# Fitting an antibody to a glyoxalase-like domain

The surface covered on this target, a bacterial glyoxalase-like domain-containing protein, was largely hydrophobic. It combined a short helix, nearby strands and loops with backbone open to hydrogen bonding. The binder was an antibody Fv. All structures and binding effects here are model predictions, not experimental findings.

Target: MTQVARRMGAVFVDRCSQSWIVRDPDGNFWILPSAADGWRRRQPYDADKSDHLEPVPAHYRTMLGLPF

Starting design: VH: QVQLVQSGAEVKKPGASVKVSCKASGYTFDDGGISWVRQAPGQGIEWMGWIIPKYGMTNYAQKVQGRVTMTTDRSTSTAYMDLRSLRSDDTAVYYCARMSGDDDDGEDELDRKHVWGQGTTVTVSS VL: DVVMTQSPLSLPVTLGQPASISCRSSQSVDSDDGDSSLNWFQQRPGQSPRRLIYKASNRASGVPDRFSGSGSGTDFTLKISRVEAEDVGFYYCMQDFGLPWTFGGGTKVEIK

Predicted complex (target, then binder):
């Protein structure tokens, strides 16, 4: 068992909208609403405009309740 | 040493608001989130939400969504929790806490220390 | 929401004897890699909670080795091998697998 599978996803802050952006292990990008169940209410995010994305440390995955 | 010091006890009437402060010291305030929880008499501990000072971003529990605002003042390393439209069932001890995730990568002062404030008793009664 | 249920609610113990506290979750709190997102907290009388155990079985820094945690999935146990007077207080389990983070109802440990 490797740690790589748990860390394939990534978390970002979109500096323009101040929103959480998540790249899942399949490479899809999602924007999360500001709610406790934000991951379940995620919406597609257009990553082609990713100049605004700031990567954040891995411990934010727990704070966002991500399954990965 | 990491320390969270909260404001003093409050007694409020139903319909009023309360704002609890949480002064952080012993670490860089921007390096992690502050969670707020409460503990009612005879009930368990309830998570209310968190705020991340670096970005001002918040996440609120559904039960308090619409009545709570969490803010920070980064110049004084202080977090605030403002709860409005108080009801008798809001009577509780309110805690701020630095609740790191489960990352144990050797950053002992930052990642392994759950630190809680001393608590602020809020009593809501007529 | 994940409901956390502790038993017993009150646990009178004799000094020097073992104590065992159960925590059950309404759904699994295990990640895909097998770690359990289950914490145990101690709250001594008049004090704030402090973390004893994380990931079900790891003692937090500074926690005596008489405290141990075990379990996975939905079934978890905190054990105190030999209860000391300073162990009096409330004990809570908490899941940080998913939001909202939720706590058990607590177990009061007292000396009989």

Numbering is sequential along each chain, and residues marked heavy or light are the antibody's. At the start, heavy W50 and I52 lay against target W20 and M63, with heavy Y55 and M57 on the strands. Heavy N59 met the target loop at A35 and A36, while light D96, L99 and W101 lined the helix.

Design 1. The set of heavy G33K, I52V, K54V and G101R is worth a look, because it impaired predicted binding. Heavy I52 had nestled among target W20, Y60 and M63, and heavy K54 had formed a salt bridge with target E54. No reliable pose emerged, so the loss could not be traced to particular contacts.

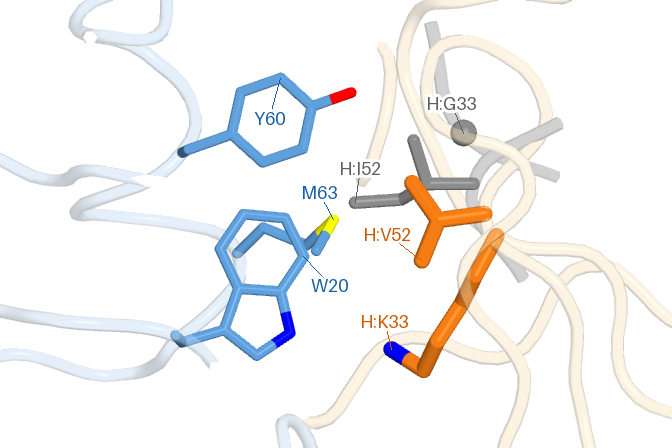
Heavy I52V and G33K, with old side chains in gray, new ones in orange, and target W20, Y60 and M63 in blue. The close-ups each come from a single predicted structure, whose polar contacts are dashed; the text follows the consensus of the predictions, so the two can differ.

Design 2. With heavy D104E and light S31N, D33Y and D96N, the modelled hold on the target tightened. Light D33 had only grazed the target, whereas the tyrosine lay against target F68 and hydrogen-bonded to its backbone. Light D32 also gained contact with that phenylalanine. Aromatic packing plausibly helped, though no mutation was tested alone. All four entered the parent sequence.

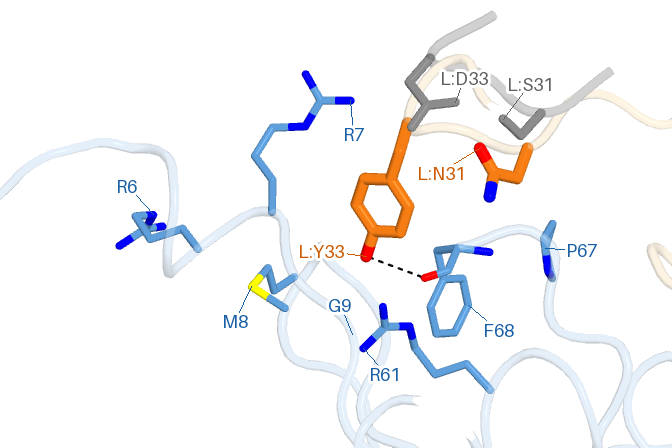
Light D33Y and S31N near target R6, P67 and F68.

Design 3. Predicted affinity following light D32G turned out lower. The aspartate had touched target F68 and shared a backbone hydrogen bond with target P67. Glycine kept neither, perhaps because removing the side chain left the loop more mobile.

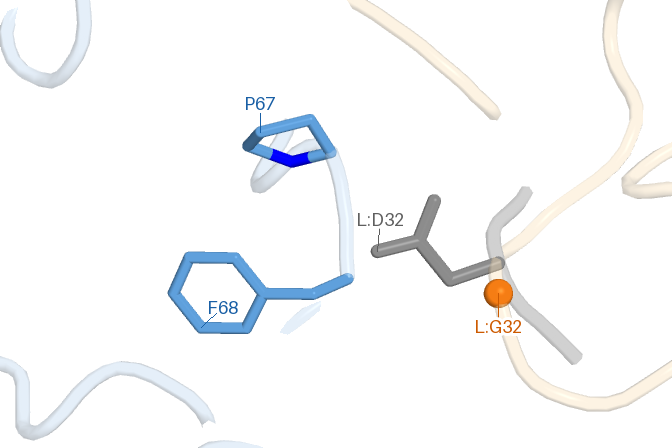
Light D32G beside target P67 and F68.

Design 4. Heavy G101I and E104D with light D32F and Y33D deserve a look, because they impaired computed binding. Light F32 kept the backbone bond and rested on target P67 and F68, but light D33 lost the tyrosine's hold on target F68. That loss may have contributed.

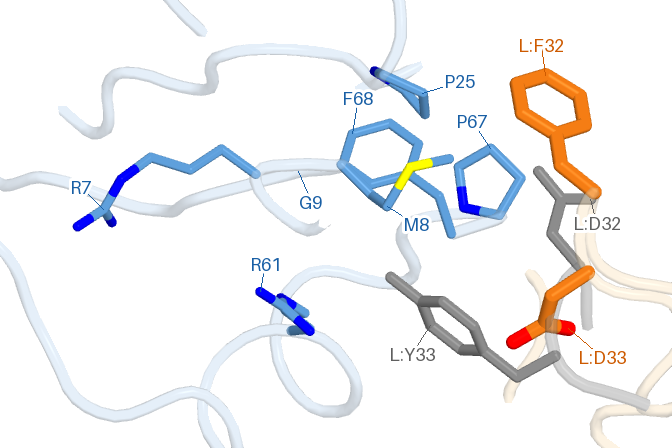
Light D32F and Y33D near target P67 and F68.

Design 5. With heavy M99E, the predicted grip tightened. The methionine had made no lasting contact, while glutamate lay against target M63. Heavy Y55 gained target Y60, and heavy K54 and Y55 let go of target E54. These contacts do not readily explain why a charged residue helped. The mutation joined the parent sequence.

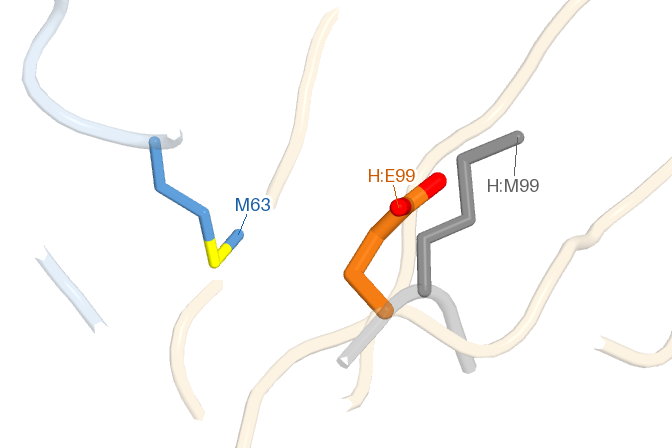
Heavy M99E beside target M63.

Design 6. Computed affinity following heavy D30N, G32N, Y55S and M57R came out far lower, with no dependable pose. In the parent sequence, the backbones of heavy D30 and G32 bonded to target Y60, while heavy Y55 and M57 together covered target V13, W20 and V56. A small polar residue and a charged one probably suited that greasy patch poorly.

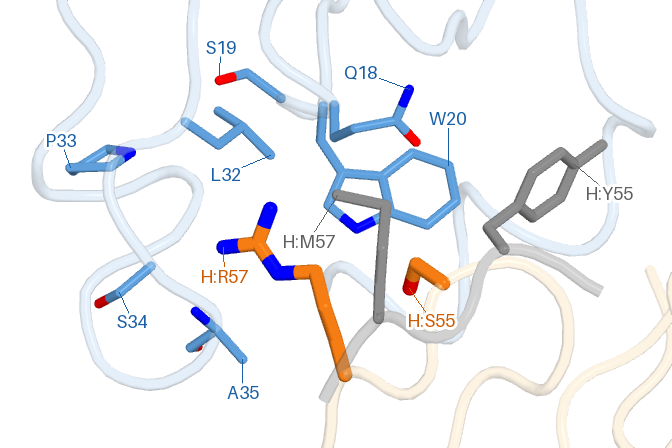
Heavy Y55S and M57R near target Q18, S19 and W20.

Design 7. Light W101R merits attention, because it severely impaired predicted binding. Tryptophan's packing against target M63 gave way to a hydrogen bond with the backbone of target T62, and light D32 and N96 lost packing too. The polar bond was apparently a poor substitute for a broad ring against methionine.

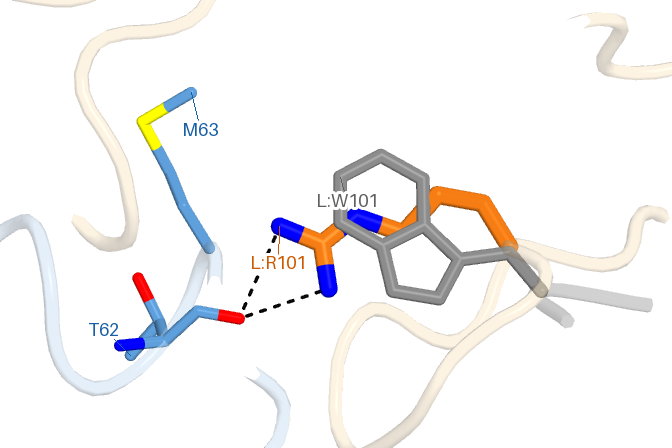
Light W101R beside target T62 and M63.

Design 8. With heavy G32A and G33S and light Y33I and L99N, the modelled hold loosened. Heavy S33 gained packing against target M63, but heavy A32 lost target Y60, light I33 lost target F68, and light N99 lost target L64. The antibody also shifted, leaving no single mutation to blame.

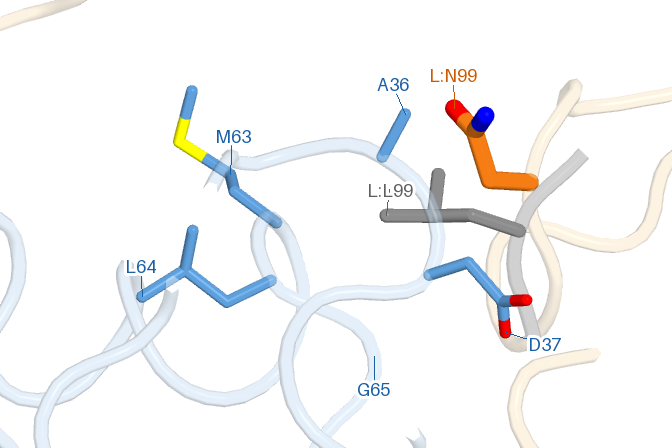
Light L99N near target A36 and L64.

Design 9. Predicted affinity following heavy I52F and D102S and light D32E and L99A was about unchanged. In a shifted pose, the larger heavy F52 reached target V13 and V56 but left target M63, while heavy S102 and light A99 fell out of steady contact. Gains and losses may have cancelled, and the parent sequence was kept.

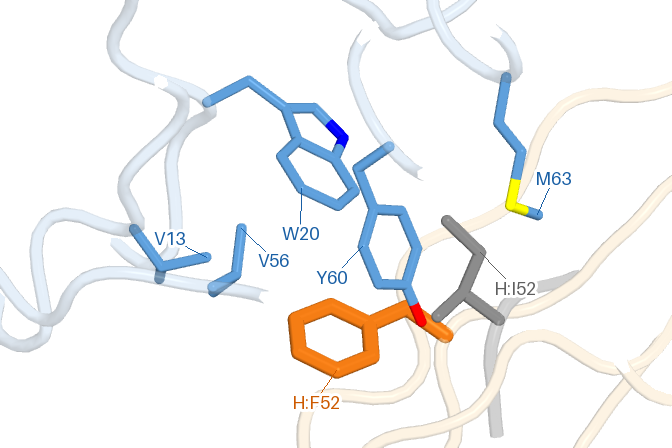
Heavy I52F among target V13, W20, V56, Y60 and M63.

Design 10. Heavy S100G, D102E and L110I with light S37L are worth examining, because they improved computed binding. Heavy E102 kept the backbone bond to target H59 but lost the aspartate's bond to target T62. Heavy G101 and E104 gained bonds to the backbone of target H59 and A58, respectively. The added glycine may have let the loop settle against the helix, though its effect was not isolated. All four passed into the parent sequence.

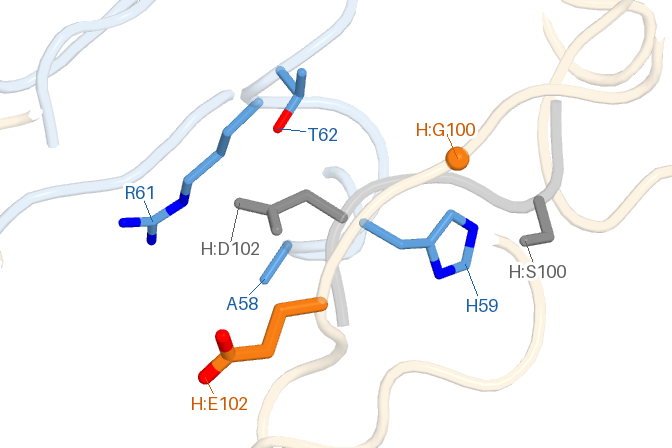
Heavy D102E and S100G near target A58, H59 and T62.

Design 11. With heavy N59W, the predicted hold loosened sharply. Asparagine had hydrogen-bonded to the backbone of target A35 and A36. Tryptophan merely leaned on them, and the bonds from heavy D30 and G32 to target Y60 vanished. Bulk seemingly could not replace a well-placed amide.

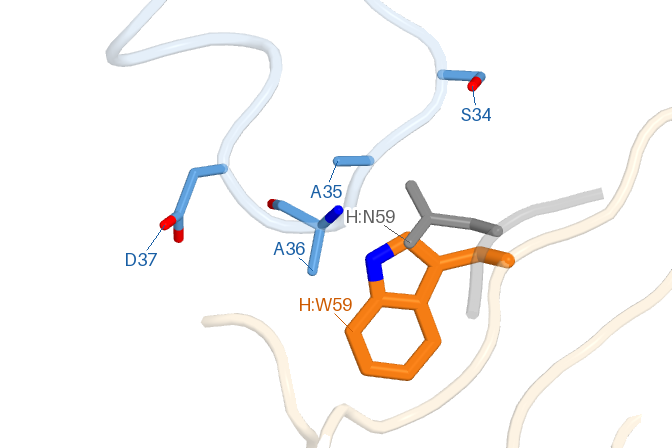
Heavy N59W beside target A35 and A36.

Design 12. Modelled affinity following heavy N59Q turned out far lower. Glutamine kept the bond to target A36 but missed A35, and heavy D30 and G101 lost their bonds to the helix. It carries the same amide one carbon farther out, which suggests that reach mattered here.

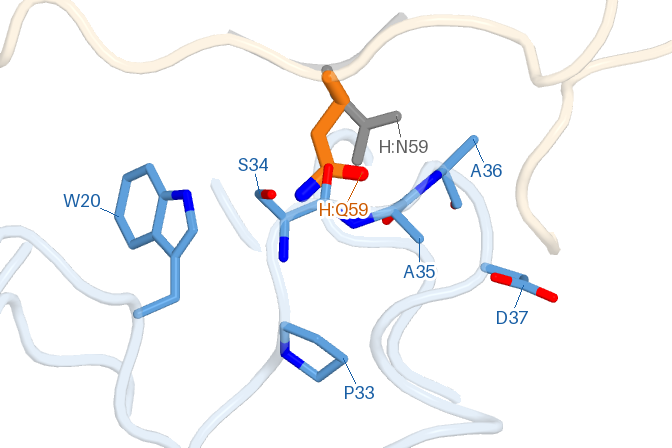
Heavy N59Q near target W20, A35 and A36.

Design 13. Light D32I deserves a look, because it impaired predicted binding. Isoleucine preserved the backbone bond to target P67 but moved its packing to target P25 and F68, while heavy D30 and G32 lost their bonds to target Y60. Aspartate therefore seemed to offer more than its backbone.

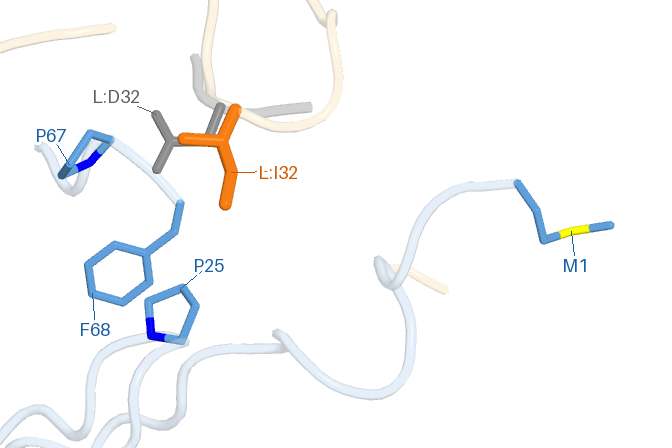
Light D32I near target P25, P67 and F68.

Design 14. With heavy D31N, the computed hold was essentially unchanged. Both residues only brushed target H59 and Y60, so the charge probably mattered little. Heavy Y55 lost target W20 and heavy E102 its bond to target H59, without evident cost. The mutation was not carried forward.

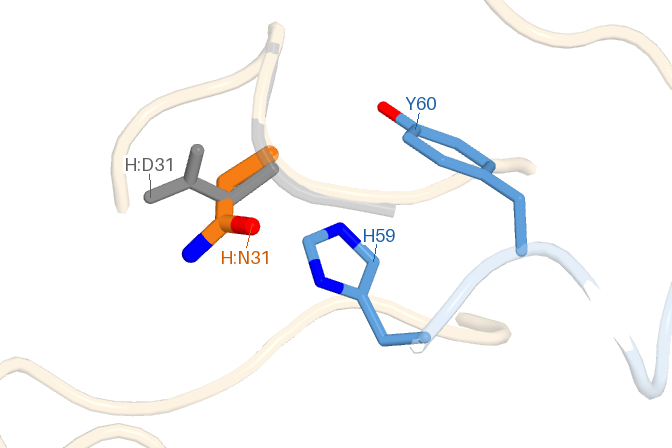
Heavy D31N beside target H59 and Y60.

Design 15. Predicted affinity following heavy Y55R was lower. Tyrosine had spanned target V13, W20, V56 and Y60. Arginine retained only V13 of these, adding a hydrogen bond to target Q18 and a salt bridge to target E54. The polar gains apparently did not repay the lost packing.

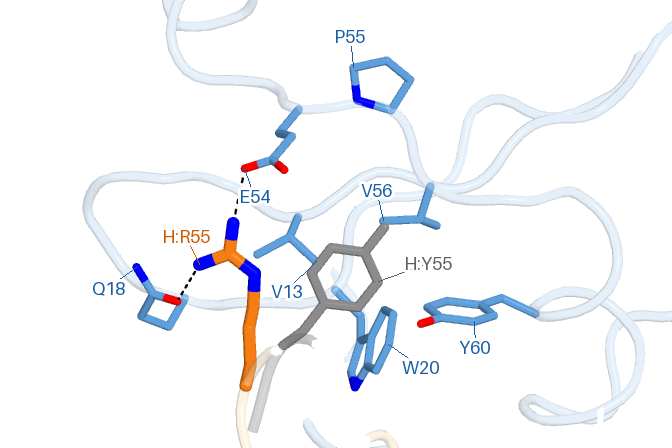
Heavy Y55R among target V13, Q18, W20, E54, V56 and Y60.

The best overall was design 10, which also carried the mutations of designs 2 and 5 and was predicted to bind far better than the start.

Final design: VH: QVQLVQSGAEVKKPGASVKVSCKASGYTFDDGGISWVRQAPGQGIEWMGWIIPKYGMTNYAQKVQGRVTMTTDRSTSTAYMDLRSLRSDDTAVYYCAREGGEDEDGEDEIDRKHVWGQGTTVTVSS VL: DVVMTQSPLSLPVTLGQPASISCRSSQSVDNDYGDSLLNWFQQRPGQSPRRLIYKASNRASGVPDRFSGSGSGTDFTLKISRVEAEDVGFYYCMQNFGLPWTFGGGTKVEIK

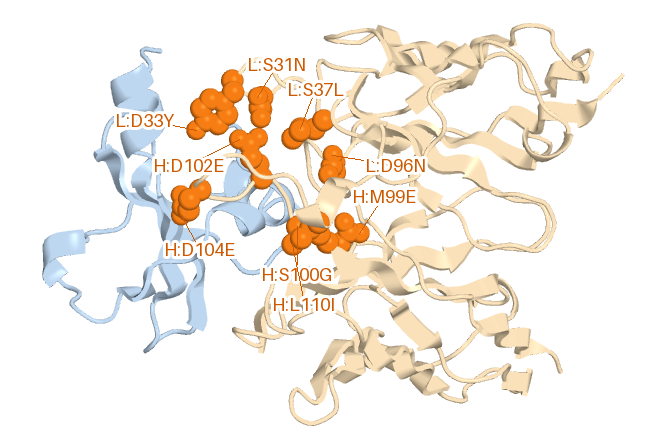
The final complex, with the target in pale blue, the antibody in pale orange and side chains that differ from the start as orange spheres.

For this target, the predictions favored a hydrophobic centre. Aromatic heavy Y55 and nonpolar heavy I52 and M57 covered the patch around target V13, W20 and Y60. The tryptophans at light 101 and heavy 50 covered target M63, although heavy W50 was never varied. Beside that methionine, glutamate was preferred over methionine at heavy 99.

Around the centre, they favored close fits to the target's backbone: a short amide at heavy N59 for target A35 and A36, the loop around heavy G101 against target A58 and H59, and aspartate at light 32 beside target P67. Tyrosine at light 33 appeared to suit target F68, though it was only changed alongside other mutations. The predictions argued against arginine in place of heavy Y55 or light W101, longer side chains at heavy 59, and glycine or a greasy residue at light 32.